Side-chain substitutions in a minibinder against a Chloroflexota cupin

The surface covered by the binder consists of strands and loops of a cupin domain-containing protein from a Chloroflexota bacterium. It includes a pocket lined by histidines and aliphatic side chains, a neighbouring proline-rich patch, and a glutamate-bearing stretch near the target's C-terminus. All structures and binding effects described here are computed, and none has been measured in the laboratory.

Target sequence: MAEGELREIAVIKRDQVTQGESSGAMTRLGAISADSVGSEGLFMGVSRLPPGQRSSSHLHTNCESSLYVSAGRGRFLSGPRLDHIAPIEPGDFIFVPPNAPHAVANDGDVDLVLIVARTAQHELVEAYEPVPIG

Starting binder sequence: SEEERRRRAVEASERLDRRLREQLERYLALARSRRGSGDPYIDRQIRYLEDMLEVLRERRELRRATGGRAAAEAFEELAENPNYI

Here is the predicted structure of the unmutated complex.
Amino acid sequence: MAEGELREIAVIKRDQVTQGESSGAMTRLGAISADSVGSEGLFMGVSRLPPGQRSSSHLHTNCESSLYVSAGRGRFLSGPRLDHIAPIEPGDFIFVPPNAPHAVANDGDVDLVLIVARTAQHELVEAYEPVPIG
Amino acid sequence: SEEERRRRAVEASERLDRRLREQLERYLALARSRRGSGDPYIDRQIRYLEDMLEVLRERRELRRATGGRAAAEAFEELAENPNYI
């Protein structure tokens, strides 16, 4: 992406957002990215977490992320002990700064669908072992 | 081997915590310099940063008390089941 290059407005249609490679139970799909539209920093995509699944406890070291709940419901765990528990439901927004420990759980009976935007093309993720709550 | 994996997980956890501590200490100093400004967000931020630093101390103690097992379990959970958001 050289200076002076013109970038065109692009509309990424719903059927163009194809299932990417996923591991574990979570599906992650990119819609707006360097690979799709040539964006420099902005990424936007969709993550789907099936019923009964949860994420590991982790943090991102390199970016800010925001999440929007488009379907389903669950719990978002945060704080240095992962003991701040917020219920989340469609219409909710979540901000995840870098280096903030968190986890998400889908305790419901439908997929939890999150629209993800972040300031990096790829998040750098590290495991975070929480201390027991004493 | 299990012992080697455990050692690597402890090293990764220690590196993470060293980086976090440095960042938290910088933010805490900045927040403390703004104490008394009348902004209730500053007092809340100071409490959060102080709690995070205490948790990092407790994490070090947990690593020692469990011989690195807690760190290894978290590392393996992420590696084997990369459900993260």

The 85-residue binder lays three helices against this surface, while its tail, P82 to I85, reaches into the pocket. Each mutant is built on and compared with the baseline, the best design up to that point.

1. M52->F improves predicted binding by a large margin. On the binder's second helix, methionine rests against target P80 and P101, and phenylalanine keeps both partners, while binder L16 gains contact with target E126. A rigid aromatic face plausibly fits the proline rings better than a flexible chain does. This mutant becomes the baseline.

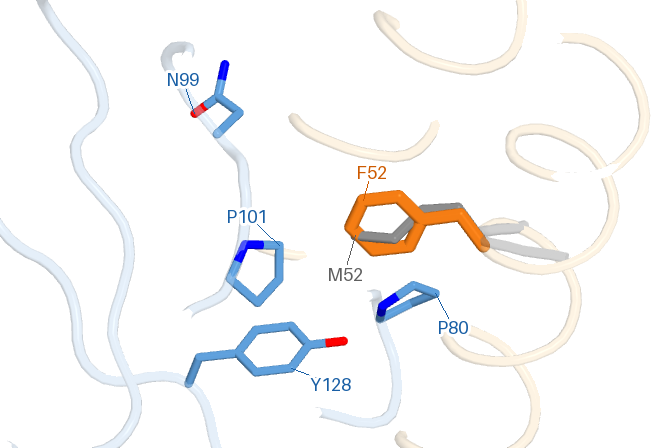
M52->F beside target P80, N99, P101 and Y128, with the old side chain in gray, the new one in orange and target residues in blue. The close-ups each come from a single predicted structure, whose polar contacts are dashed; some don't hold up in repeat predictions, and the text doesn't count them.

2. With F52->L + L78->E, predicted binding is greatly reduced. The binder can no longer be placed with confidence, so the new contacts are unknown. The pair removes the ring from the prolines and puts a charge on the third helix where leucine met target V125 and A127. Either could be costly, and neither is kept.

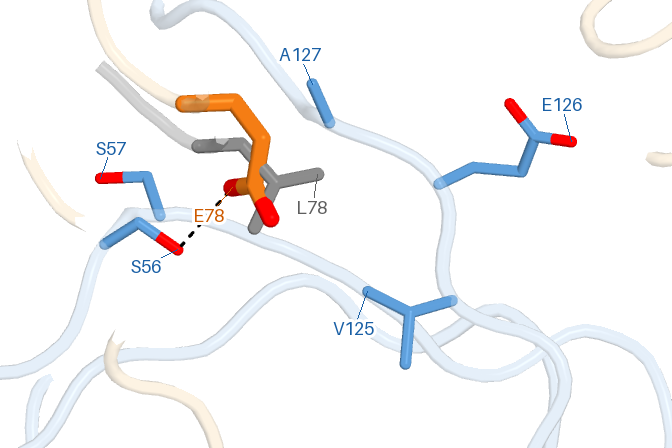
L78->E with target S56, V125, E126 and A127.

3. E58->F reduces predicted binding. The glutamate, on the second helix, forms a salt bridge with target R81 and lies against target V131, whereas phenylalanine only grazes them. Binder V55 picks up contact with V131, but this apparently does not repay the lost charge pair.

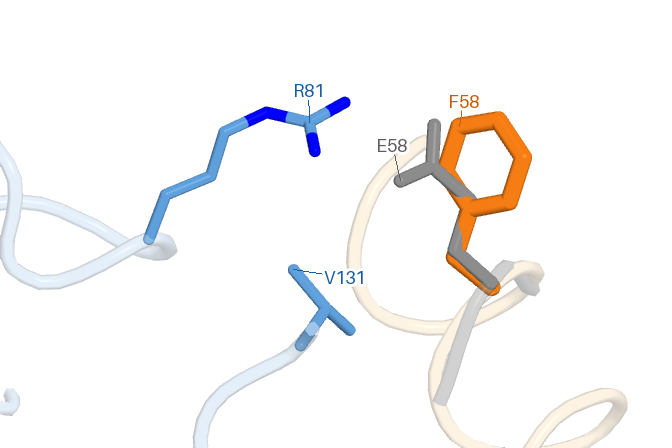
E58->F with target R81 and V131.

4. Predicted binding is also reduced by E58->R. The salt bridge gives way to a positive charge close to target R81, itself positive. Since both an aromatic and a basic replacement fare worse, the acid at position 58 seems to matter, and the baseline retains it.

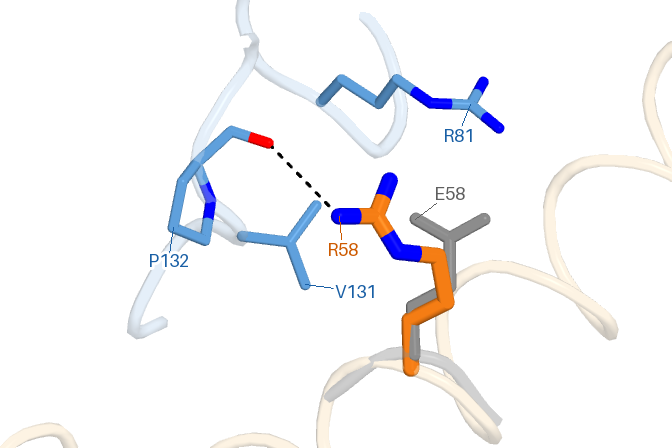
E58->R with target R81, V131 and P132.

5. R59->I + E77->L leaves predicted binding sharply reduced. Binder R59, on the second helix, runs along target Y128, E129 and V131, engaging both the charge and the backbone of E129; isoleucine reaches only Y128. On the third helix, position 77 trades target S56 for E129, and binder S13 and R63 lose their polar links to E129. Stripping this acid of its partners is a likely cause, although the two substitutions cannot be judged separately.

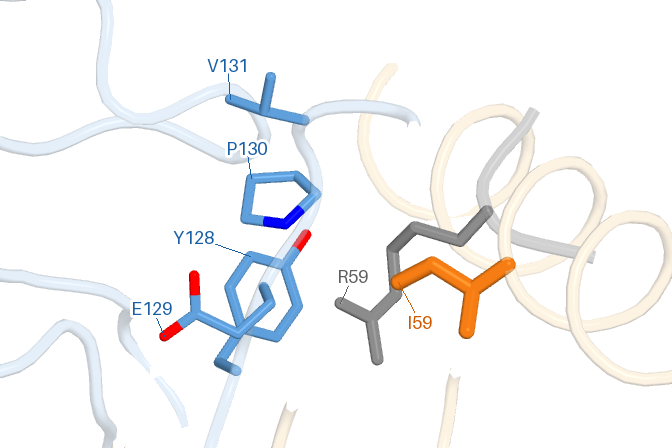
R59->I with target Y128, E129, P130 and V131.

6. After A71->Q + F75->Y, predicted binding is essentially unchanged. Both third-helix positions originally make only marginal contact with the target. Glutamine now hydrogen-bonds to target E129, and tyrosine bonds to target E126 while resting on A127. However, binder R19 and R63 lose their salt bridges to these same acids, so the gains may amount to an exchange of partners. The baseline stands.

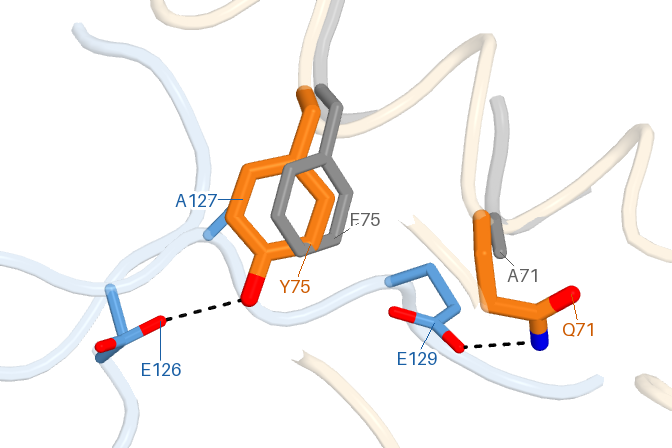
A71->Q + F75->Y with target E126, A127 and E129.

7. Y48->F + F75->Y likewise leaves predicted binding about unchanged. Position 48, on the second helix, lies against target P80 with or without its hydroxyl, and binder Y75 again reaches target E126 and A127. The added hydrogen bond brings no evident benefit in either mutant, perhaps because water serves an exposed acid equally well. The pair is not adopted.

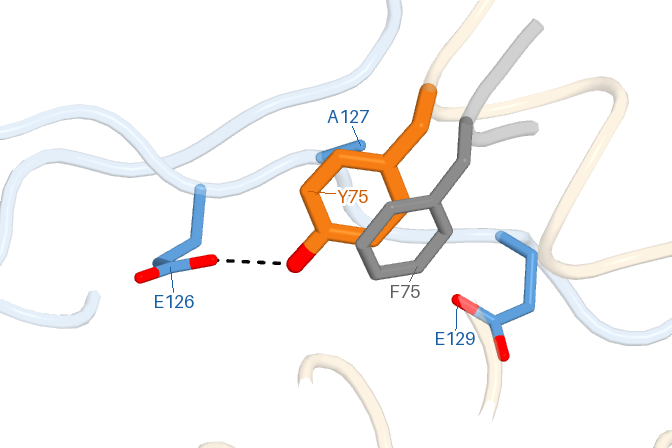
F75->Y with target E126, A127 and E129.

8. Predicted binding is effectively unchanged by Y84->H. In the binder's tail, histidine preserves the tyrosine's packing against target R28, H58, E123 and V125, and it hydrogen-bonds to R28 and E123. The site appears to accept either ring without rewarding the extra polar contacts, and tyrosine stays.

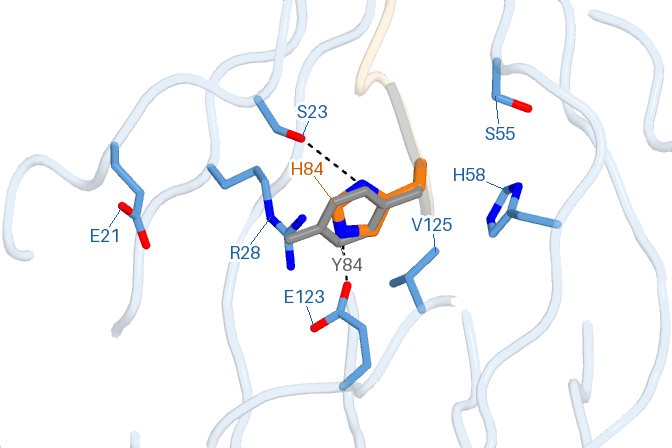
Y84->H with target R28, H58, E123 and V125.

9. A71->P reduces predicted binding severely. The alanine only brushes target E129, and proline makes no lasting contact, so direct packing explains little. Proline lacks the amide hydrogen used in helical bonding and restricts the backbone, which may distort the third helix. Binder R59 and R63 also lose interactions with E129, consistent with a disturbance that spreads beyond the substituted site.

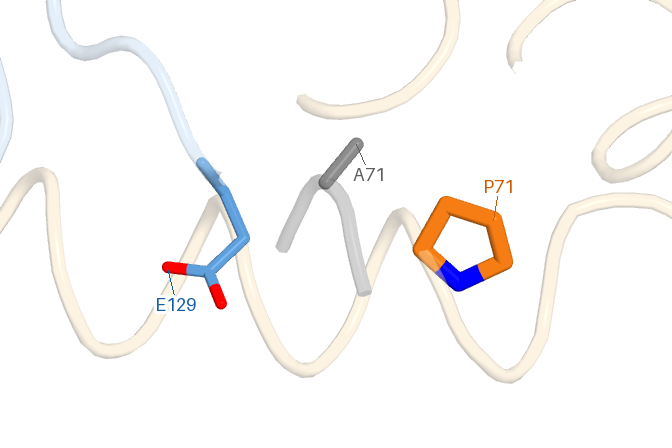
A71->P near target E129.

10. E77->D + L78->F improves predicted binding. The shorter acid keeps its contact with target S56 and gains a salt bridge to target R54. Phenylalanine retains the leucine's partners, target V125 and A127, and extends to S56 and H58. Better charge pairing and broader packing may both contribute, despite the loss of the salt bridge between binder R59 and target E129. Both substitutions join F52 in the new baseline.

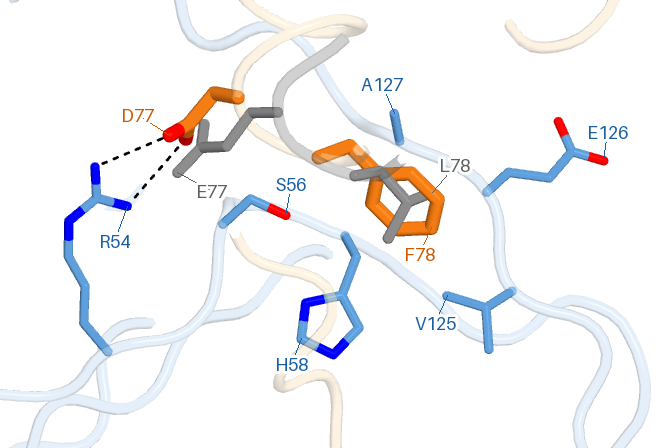
E77->D + L78->F with target R54, S56, H58, V125 and A127.

11. For F52->W + D77->Y, predicted binding is much reduced. Tryptophan still covers target P80 and P101 but misses Y128, which phenylalanine touches in the current baseline. Tyrosine stays against target S56 but cannot form the salt bridge with R54. Binder L62 and R63 also lose their hold on target V131 and E129. The bulkier rings may displace the helices, though the share of each is unknown.

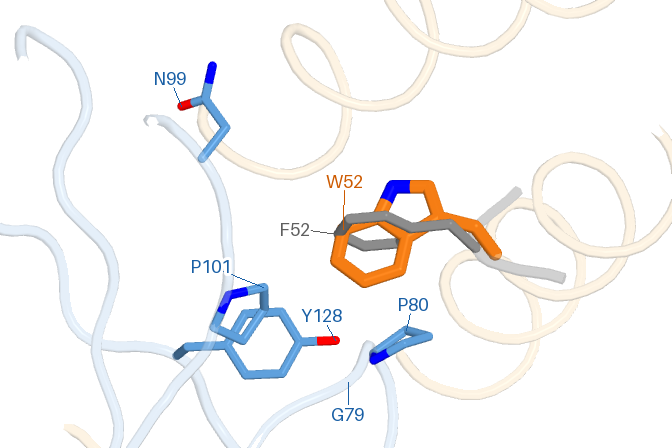
F52->W with target P80, P101 and Y128.

12. S13->R + I85->T produces a large reduction in predicted binding. On the first helix, arginine replaces the serine's hydrogen bond to target E129 with salt bridges to E126 and E129. In the pocket, threonine keeps target M26 and L67 but loses the isoleucine's contacts with V104 and L114, along with a backbone hydrogen bond to target H102. A small polar residue in a greasy cavity is the more obvious suspect, but the arginine is not tested alone.

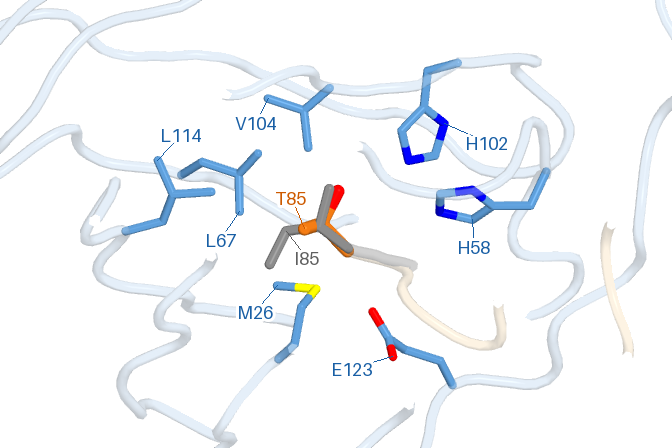
I85->T with target M26, H58, L67, H102, V104 and L114.

13. Predicted binding is reduced with A74->W + P82->S. Alanine on the third helix touches only target E129, whereas tryptophan spreads over S57 and A127 through P130. In the tail, serine keeps the backbone bond to target S23 and exchanges the proline's packing on S23 and G24 for a hydrogen bond to the G24 backbone. The salt bridge from binder D77 to target R54 disappears, suggesting that the wider contact comes at the expense of the neighbouring fit.

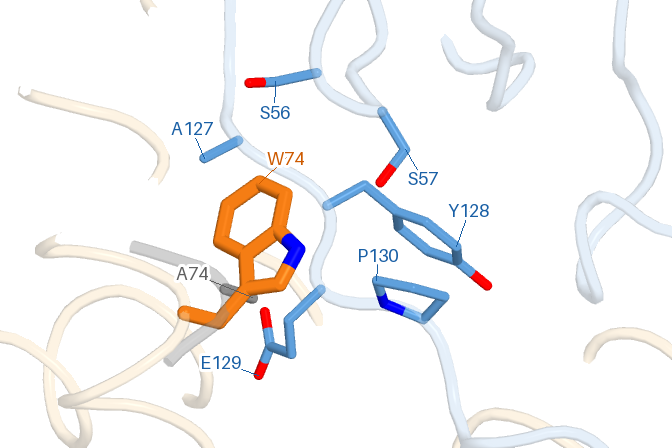
A74->W with target S57, A127, Y128, E129 and P130.

14. F78->L + P82->G leaves predicted binding nearly unchanged. Leucine gives up target H58 but covers S56, V125, E126 and A127. Glycine loses the proline's packing, yet its backbone bonds to target S23 and R28, and binder N83 gains backbone bonds to S56. Neither ring seems indispensable, so the gain in mutant 10 cannot simply be assigned to phenylalanine. The baseline keeps F78 and P82.

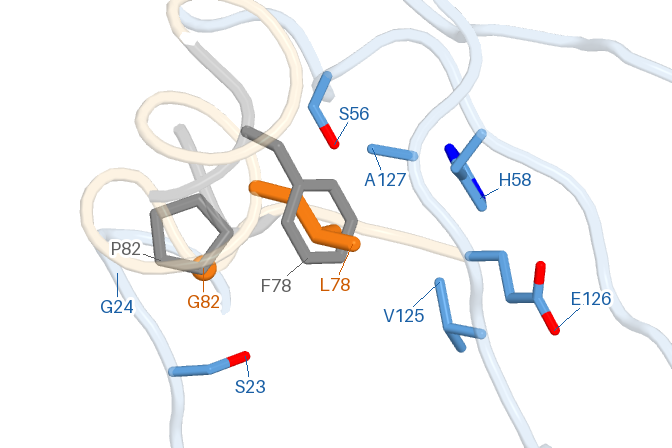
F78->L + P82->G with target S23, G24, S56, H58, V125 and A127.

15. With V55->S, predicted binding is reduced. Valine on the second helix sits against target P80 and R81, while serine reaches only P80. Binder Y48 and L62 also lose contact with target P80 and V131, respectively. The branched nonpolar side chain probably helps to seat this face of the helix.

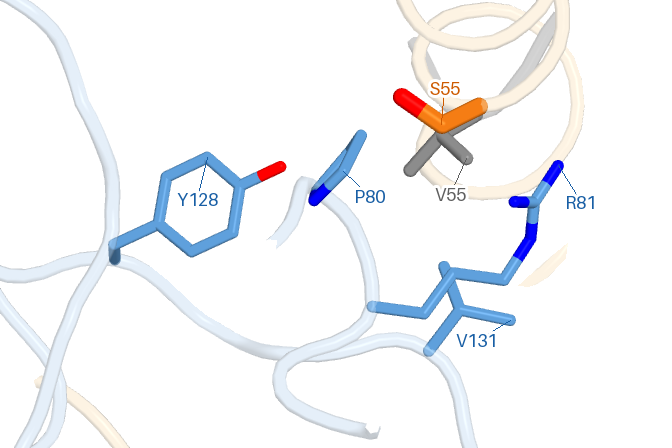
V55->S with target P80, R81, Y128 and V131.

16. I85->L leaves predicted binding practically unchanged. Like isoleucine, leucine fills the space among target M26, L67, V104 and L114, and its backbone bonds to H58, H60 and H102. Set beside the threonine mutant, this suggests that nonpolar volume matters more than branching pattern. Isoleucine is retained.

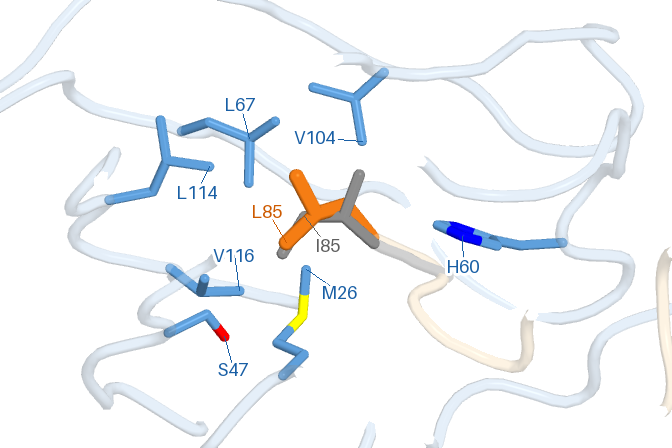
I85->L with target M26, H60, L67, V104 and L114.

17. L16->G + P82->H reduces predicted binding. Glycine removes the first helix's leucine from target L59 and only skims E126, and binder Q23 loses its hydrogen bond to target N99. Histidine retains the contacts with target S23 but not G24. Lost packing and a more flexible helix are plausible causes, although a cost from the histidine cannot be excluded.

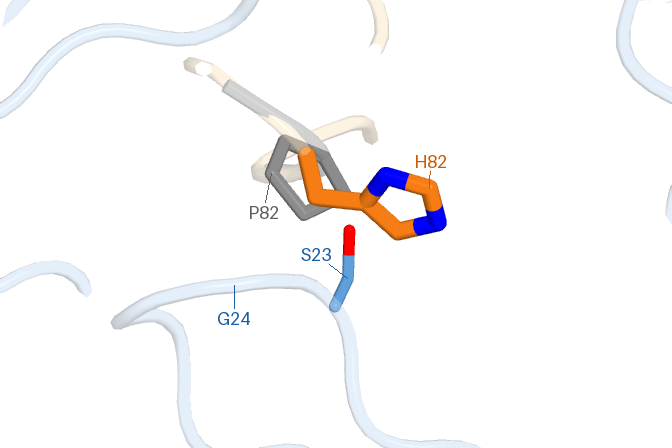
P82->H with target S23 and G24.

18. Predicted binding is reduced by L20->M. On the first helix, methionine keeps the leucine's contacts with target L59 and N99 and adds Y128. The contacts do not explain the decline, and the baseline keeps leucine.

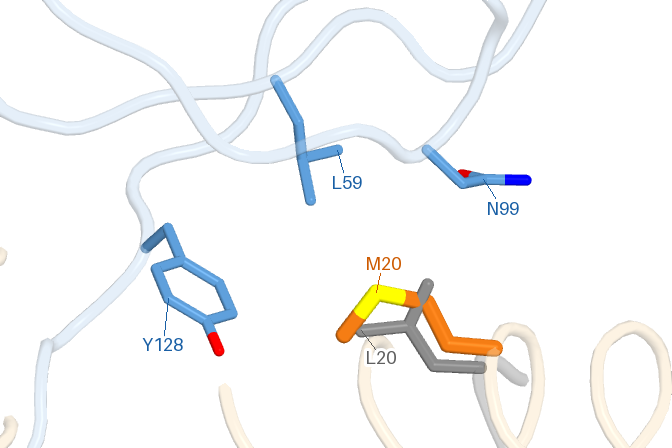
L20->M with target L59, N99 and Y128.

The best design overall is mutant 10, which carries M52->F + E77->D + L78->F. Its interface is modelled with confidence, and its predicted binding is greatly improved over the starting design.

Final binder sequence: SEEERRRRAVEASERLDRRLREQLERYLALARSRRGSGDPYIDRQIRYLEDFLEVLRERRELRRATGGRAAAEAFEDFAENPNYI

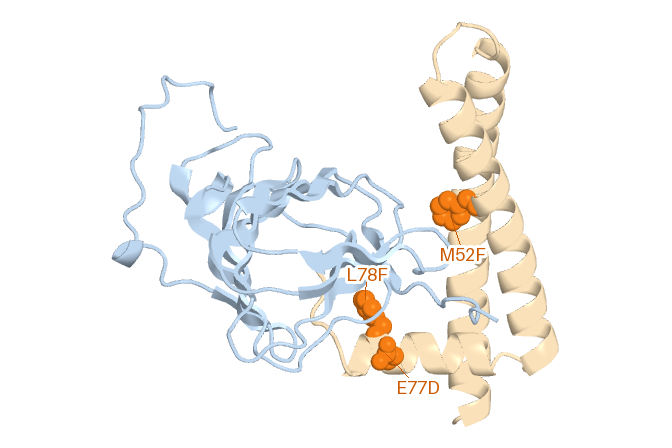
The final complex, with the target in pale blue, the binder in pale orange and the side chains that differ from the start as orange spheres.

Against this target, the predictions favor nonpolar anchors of suitable size flanked by matched charges. The clearest preference is for phenylalanine at binder position 52, over target P80 and P101, supported by valine at 55. The tail is best served by isoleucine or leucine at 85, with its backbone bonded to the pocket histidines, and by tyrosine or histidine at 84. Position 78 accepts phenylalanine or leucine against target V125 and A127. Leucine is favored at 20, and probably at 16, beside target L59.

Among charged residues, the predictions favor glutamate at binder position 58 opposite target R81. Evidence from paired substitutions also supports aspartate at 77 near target R54 and arginine at 59 along target Y128 to V131. Proline at 71, serine at 55, methionine at 20 and an aromatic or basic residue at 58 are best avoided. Polar replacements at 78 or 85 and tryptophan at 52 or 74 are suspect, though each appears only alongside another substitution. Extra contacts alone do not reliably improve predicted binding, particularly when they displace existing ones.